Our target was the addiction module toxin RelE from an unclassified Quinella, possibly a single domain of it: MQIIPTKKFNDDVEFYIRKKKFLKIHADIKTVTDELEKGNFVGDRLEGLDLPENTAAYKVLVANSSANVGKSHGFRLIYYLAIADEIYLLAIYSKKDDIRVVSDKRIEQLIEILLRPEEE

Our starting binder was this nanobody: QVQLQESGGGLVQAGGSLRLSCAASGSTGIIFITGWYRQAPGKEREFVAGIDWLDITKYADSVKGRFTISRDNDTVYLQMNSLKPEDTAVYYCAATTSGGSTFGGEMDYWGQGTQVTVSS

Co-folded model of the target and the binder:
Amino acid sequence: MQIIPTKKFNDDVEFYIRKKKFLKIHADIKTVTDELEKGNFVGDRLEGLDLPENTAAYKVLVANSSANVGKSHGFRLIYYLAIADEIYLLAIYSKKDDIRVVSDKRIEQLIEILLRPEEE
Amino acid sequence: QVQLQESGGGLVQAGGSLRLSCAASGSTGIIFITGWYRQAPGKEREFVAGIDWLDITKYADSVKGRFTISRDNDTVYLQMNSLKPEDTAVYYCAATTSGGSTFGGEMDYWGQGTQVTVSS
Repeated sequence: MQIIPTKKFNDDVEFYIRKKKFLKIHADIKTVTDELEKGNFVGDRLEGLDLPENTAAYKVLVANSSANVGKSHGFRLIYYLAIADEIYLLAIYSKKDDIRVVSDKRIEQLIEILLRPEEE
Repeated sequence: QVQLQESGGGLVQAGGSLRLSCAASGSTGIIFITGWYRQAPGKEREFVAGIDWLDITKYADSVKGRFTISRDNDTVYLQMNSLKPEDTAVYYCAATTSGGSTFGGEMDYWGQGTQVTVSS
């Protein structure tokens, strides 16, 4: 499995480190990526998305160790299982951050951007 | 301002080993990818190996199984085993703080390079 952090995902991480001071977010994310590297697709499969055949999107609950909260009140990590054993990390947001919650439509848009040629 | 300092280059016999080091300093943001590139006289610079901030790695096909990239704190290492004369090149450490970067892609910062010479 090849895990590919996207620009949006890396921007989200930088936001939480720089603006919210969640300095342990790297370790929190690794609890997910360690499972993905083993081929264990943790989290809940998102249903009803308009995705290419033989692909899937998942949402996984992640603890926020910096804020001492567990998975229920921690982060949500969205990832896309693409063809050819590629896993794209699309977004991460804190449940407490309503403005940053990622909708199904936003997820489809992130995947659409990922599948197009690079711009600029 | 990220500054990269390579070390560990030198002269070695074919079949031998070298370990390159790349120490990063001066970063005020996240270094998303650190990579090694090499350039032989009269040839284009080529990607050798990279490691990202989640410790995900990628290798050029020509070095898979012989080279291992790793990170310890702010220092990235390239362990080069079973060296061949065709590995002779100047090896450059490079890094990016751009969240949309990919392995083997555009890099923001470059070291000055270290010569690796493999004699037969």

The site centered on a helical stretch of the target from K7 to R18, along with helical residues H26, I29 and K30 and a strand carrying Q2, I3 and P5. Numbering runs sequentially along each chain, without an antibody scheme.

At the outset, the binder's CDR1 rested I30 against target E14 and I17, and F32 against N10. CDR2 residues 53 to 56 reached target I3, N10, V13, H26, I29 and K30, while the backbone of G99 in CDR3 hydrogen-bonded to N10. Every complex here was modeled, and every binding outcome was predicted rather than measured. Each variant was made from the best design so far, which we will call the parent sequence.

## Position 55

We began with D to F at position 55, where the binder's aspartate formed a salt bridge with target K30. Predicted binding was diminished. The variant could not be placed confidently on the target, so its contacts were unknown, but losing the charge pair was a plausible cause.

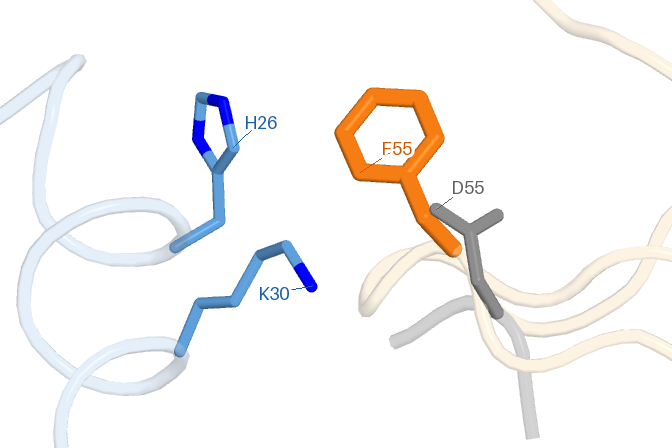
D to F at position 55 is shown near target H26 and K30, with the old side chain gray, the new one orange and target residues blue. Only one of the repeated predictions is pictured each time, with dashes for its possible hydrogen bonds; the text counts only contacts that most of the models share.

## Position 100

Next came G to D at position 100, a CDR3 glycine that only grazed target K7. This variant was predicted to bind less avidly than the parent sequence. No reliable pose emerged. An acid near a lysine can look attractive, but glycine's small size or flexibility may have mattered more.

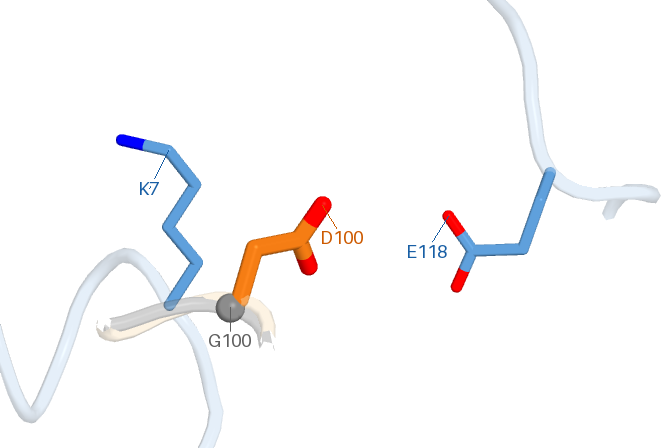
G to D at position 100 is laid onto the earlier pose, with target K7 and E118.

## Positions 54 and 100

This variant combined L to A at position 54 with G to I at position 100. The leucine had rested on target I29, and the glycine had brushed K7. Think of the pair as a predicted downgrade to binding. The binder's placement became uncertain, and either a lost hydrophobic contact or a stiffer CDR3 could have been responsible.

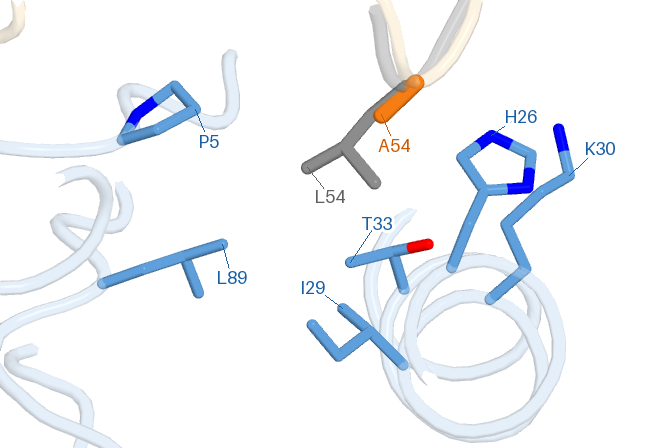
L to A at position 54 is laid onto the earlier pose, near target H26, I29 and K30.

## Position 53

Here we examined W to T at position 53. The tryptophan hydrogen-bonded to target N10 and lay against V13 and H26. Modeled binding was weakened, and no dependable pose was found. Threonine was probably too short to cover the same surface.

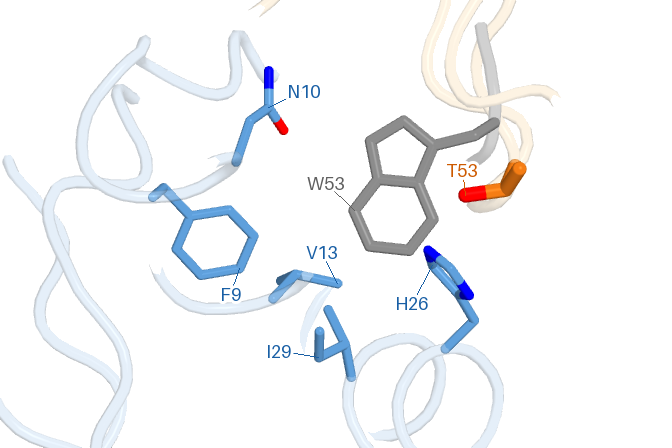
W to T at position 53 appears with target N10, V13 and H26.

## Position 53 again

Then came W to Y at position 53, replacing that same ring beside target N10, V13 and H26. This variant was predicted to bind far more avidly, and it became the parent sequence.

Tyrosine kept the hydrogen bond to N10 and the contact with V13, and it now packed against N10 instead of H26. A slimmer aromatic ring with a polar tip seemed to fit this helix face better.

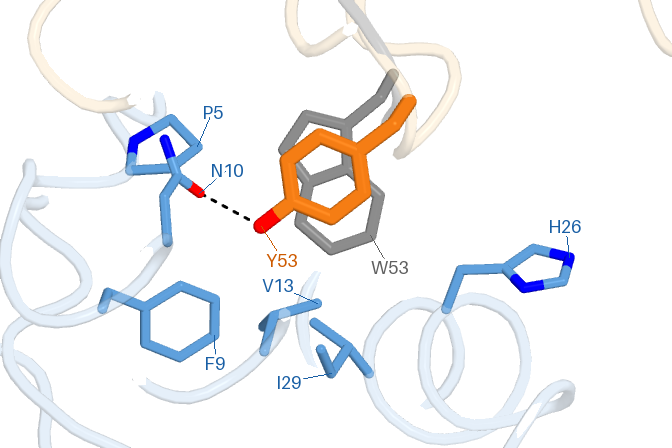
W to Y at position 53 appears with target N10, V13 and H26.

## Position 58

With Y53 in place, the next edit was K to L at position 58, a CDR2 lysine that only skimmed target Q2. It amounted to a large downgrade in predicted binding.

Leucine made no lasting contact, and target E14 exchanged its packing partner, binder I30, for F32. These small shifts did not readily explain so large a loss.

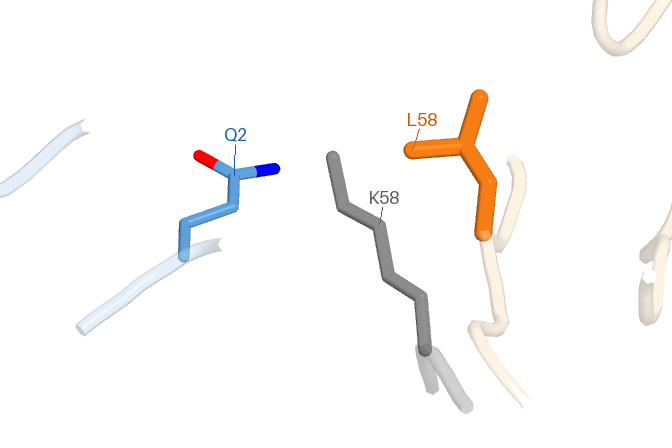
K to L at position 58 is shown beside target Q2.

## Position 32

Here we looked at F to L at position 32, whose ring lay against target N10. Computed binding was greatly diminished.

Leucine only brushed target N10, V13 and E14, and the binder shifted. Its I30 left E14, the G99 backbone bonded to E14 instead of N10, and the S101 backbone took up N10. The flat ring may have helped seat the loops on the helix.

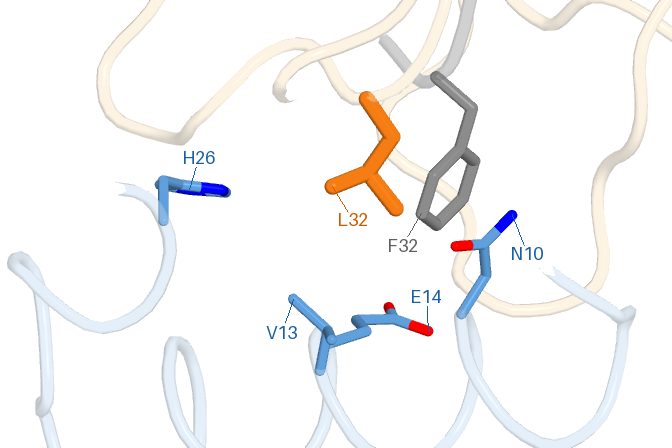
F to L at position 32 appears with target N10, V13 and E14.

## Position 52

Next was D to N at position 52, in light contact with target P5. This variant was expected to bind more avidly, and the edit joined Y53 in the parent sequence.

Asparagine touched P5 just as lightly, so the contacts did not explain the gain. Perhaps a neutral group of similar size was easier to accommodate beside a nonpolar proline.

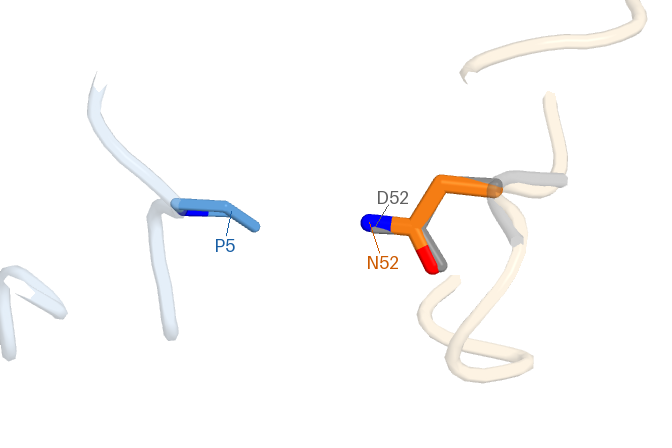
D to N at position 52 is shown beside target P5.

## Position 32 again

The edit F to L at position 32 returned on the new parent sequence, where phenylalanine still leaned on target N10. Think of it as a downgrade to modeled binding. This time leucine did pack against N10, which suggested that keeping the contact could not replace the broad aromatic face.

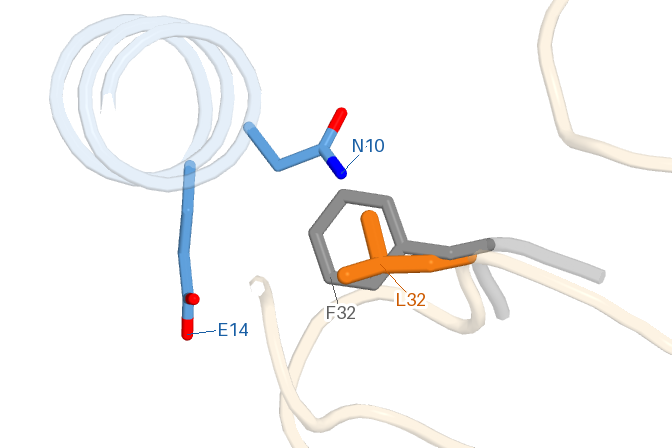
F to L at position 32 appears with target N10 and E14.

## Position 100 again

Here we examined G to Y at position 100, where glycine scarcely reached target K7. Predicted binding was diminished, even though tyrosine now lay against that lysine. The added contact apparently did not repay the loss of a small, flexible loop residue.

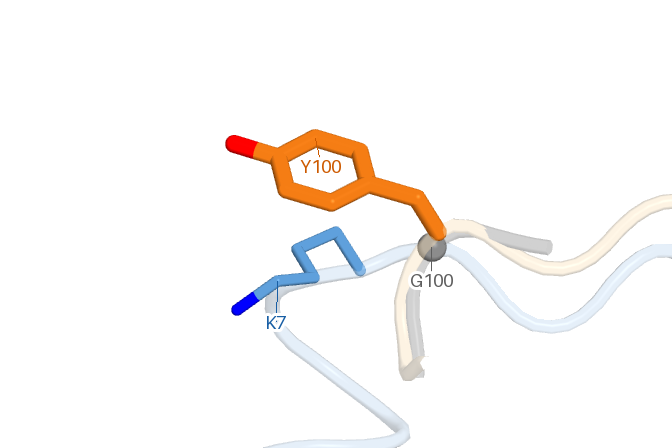
G to Y at position 100 is shown beside target K7.

## Back to position 53

The edit Y to W at position 53 restored the starting residue in place of a tyrosine that bonded to target N10 and packed against N10 and V13. This variant was expected to bind far less avidly than the parent sequence.

Tryptophan kept the hydrogen bond and spread across target F9, V13, H26 and I29, but binder L54 lost a contact it had by then made with H26. The larger ring may have crowded its neighbor.

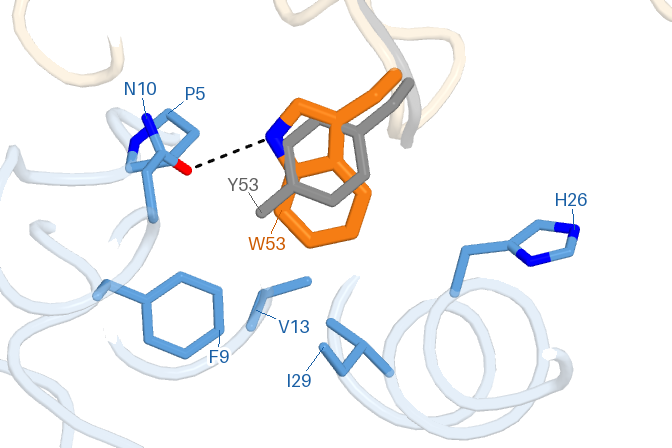
Y to W at position 53 appears with target F9, N10, V13, H26 and I29.

## Position 54

Then came L to N at position 54, where leucine nestled against target H26 and I29. This was a steep downgrade to predicted binding, with no trustworthy pose. Asparagine is close to leucine in size but polar, so this spot probably needed hydrophobic bulk, which the earlier alanine also lacked.

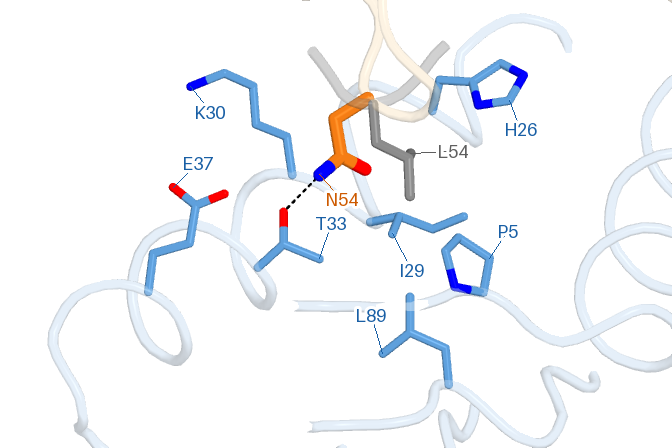
L to N at position 54 appears with target H26, I29 and K30.

## Positions 53 and 100

Here we examined Y to L at position 53 together with G to E at position 100. Tyrosine had engaged target N10 and V13, while glycine had grazed K7. Computed binding was sharply diminished, and the pose was uncertain.

Leucine could not supply tyrosine's hydrogen bond, and replacing G100 had already proved costly, so either edit or both could have contributed.

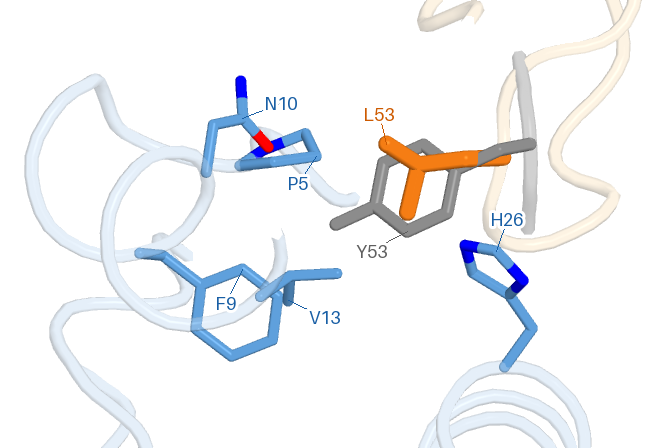
Y to L at position 53 appears with target N10, V13 and H26.

## Positions 29 and 99

This variant paired G to P at position 29 with G to S at position 99. The first glycine lightly touched target R18, and the second bonded to N10 through its backbone. The variant was predicted to bind more avidly, and both edits entered the parent sequence.

Serine kept the backbone bond, packed against N10 and added a hydrogen bond to target D11. Proline still only skimmed R18, though it might have stiffened CDR1. Neither edit was tried alone, so the credit could not be divided.

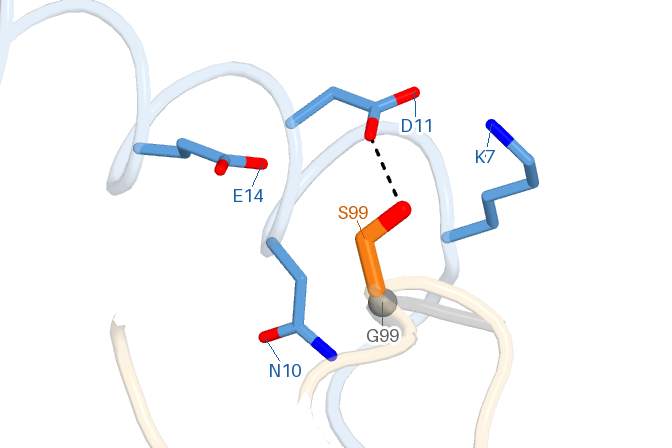
G to S at position 99 appears with target N10 and D11.

## Positions 30 and 99

Next, I to D at position 30 came with S to E at position 99. Isoleucine had rested on target E14 and I17, and serine had bonded to N10 and D11. Think of this pair as a major downgrade to expected binding.

No convincing pose emerged. Both edits put negative charge near the target's acidic D11 and E14, making repulsion plausible, although their effects could not be separated.

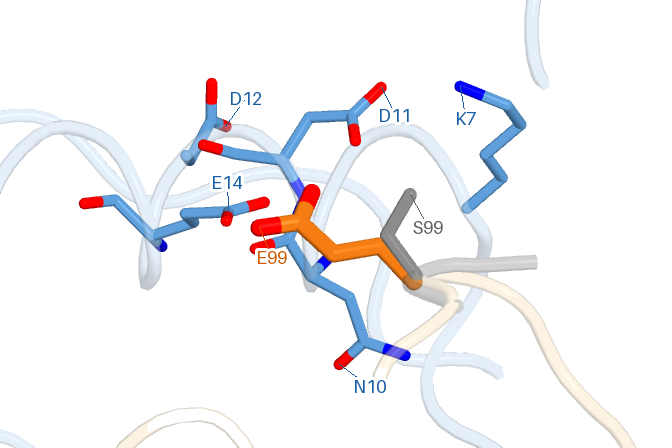
S to E at position 99 is laid onto the earlier pose, near target N10, D11 and E14.

## Position 52 again

Here we looked at N to Y at position 52, where asparagine just reached target P5. Modeled binding was greatly diminished.

Tyrosine and binder I56 both packed against P5, but binder D55 lost its salt bridge to target K30. The bulky ring may have displaced CDR2, trading a valuable charge pair for less useful packing.

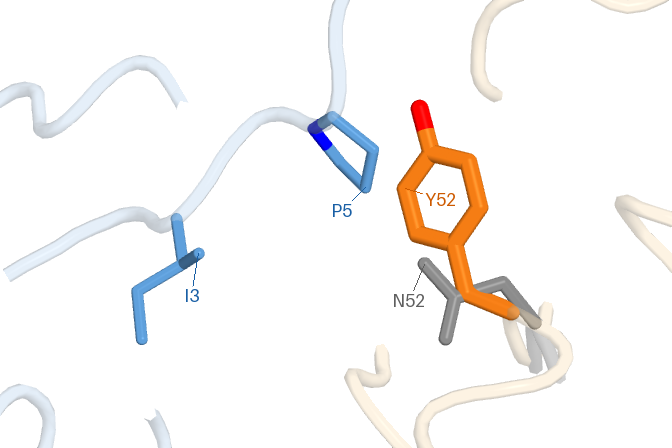
N to Y at position 52 appears with target I3 and P5.

## The design and its lessons

The best design carried G to P at position 29, D to N at position 52, W to Y at position 53 and G to S at position 99. It was predicted to bind far better than the start, with a confidently modeled interface.

Its sequence was: QVQLQESGGGLVQAGGSLRLSCAASGSTPIIFITGWYRQAPGKEREFVAGINYLDITKYADSVKGRFTISRDNDTVYLQMNSLKPEDTAVYYCAATTSSGSTFGGEMDYWGQGTQVTVSS

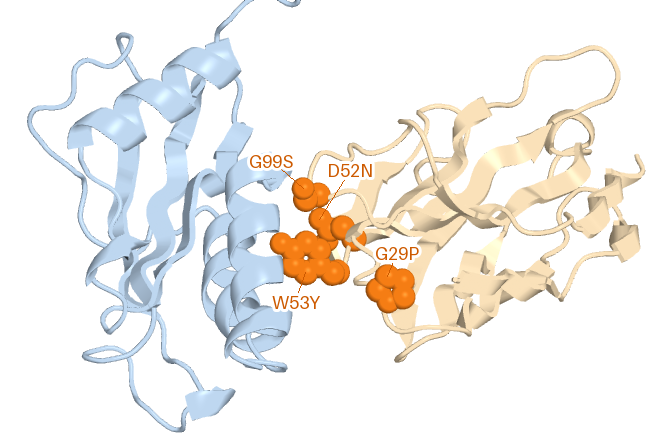
The whole final complex shows the target in pale blue and the binder in pale orange, with side chains that differ from the start as orange spheres.

So what did this target want? Around target N10, the predictions favored aromatic binder residues: phenylalanine at 32 and, above all, a hydrogen-bonding tyrosine at 53. A small polar serine at 99 reached target N10 and D11, though it was favored only as tested, alongside proline at 29.

Farther along the site, the predictions favored a hydrophobic leucine at binder position 54 against target H26 and I29, an acid at 55 facing K30, and a small neutral amide at 52. Binder I30 covered target E14 and I17, and binder I56 covered I3, though neither was edited alone.

The predictions argued against extra bulk at binder positions 52 and 53, a polar residue at 54 and, more tentatively, acids facing target D11 and E14. They also favored leaving binder K58 and G100 alone, however little those residues touched the target.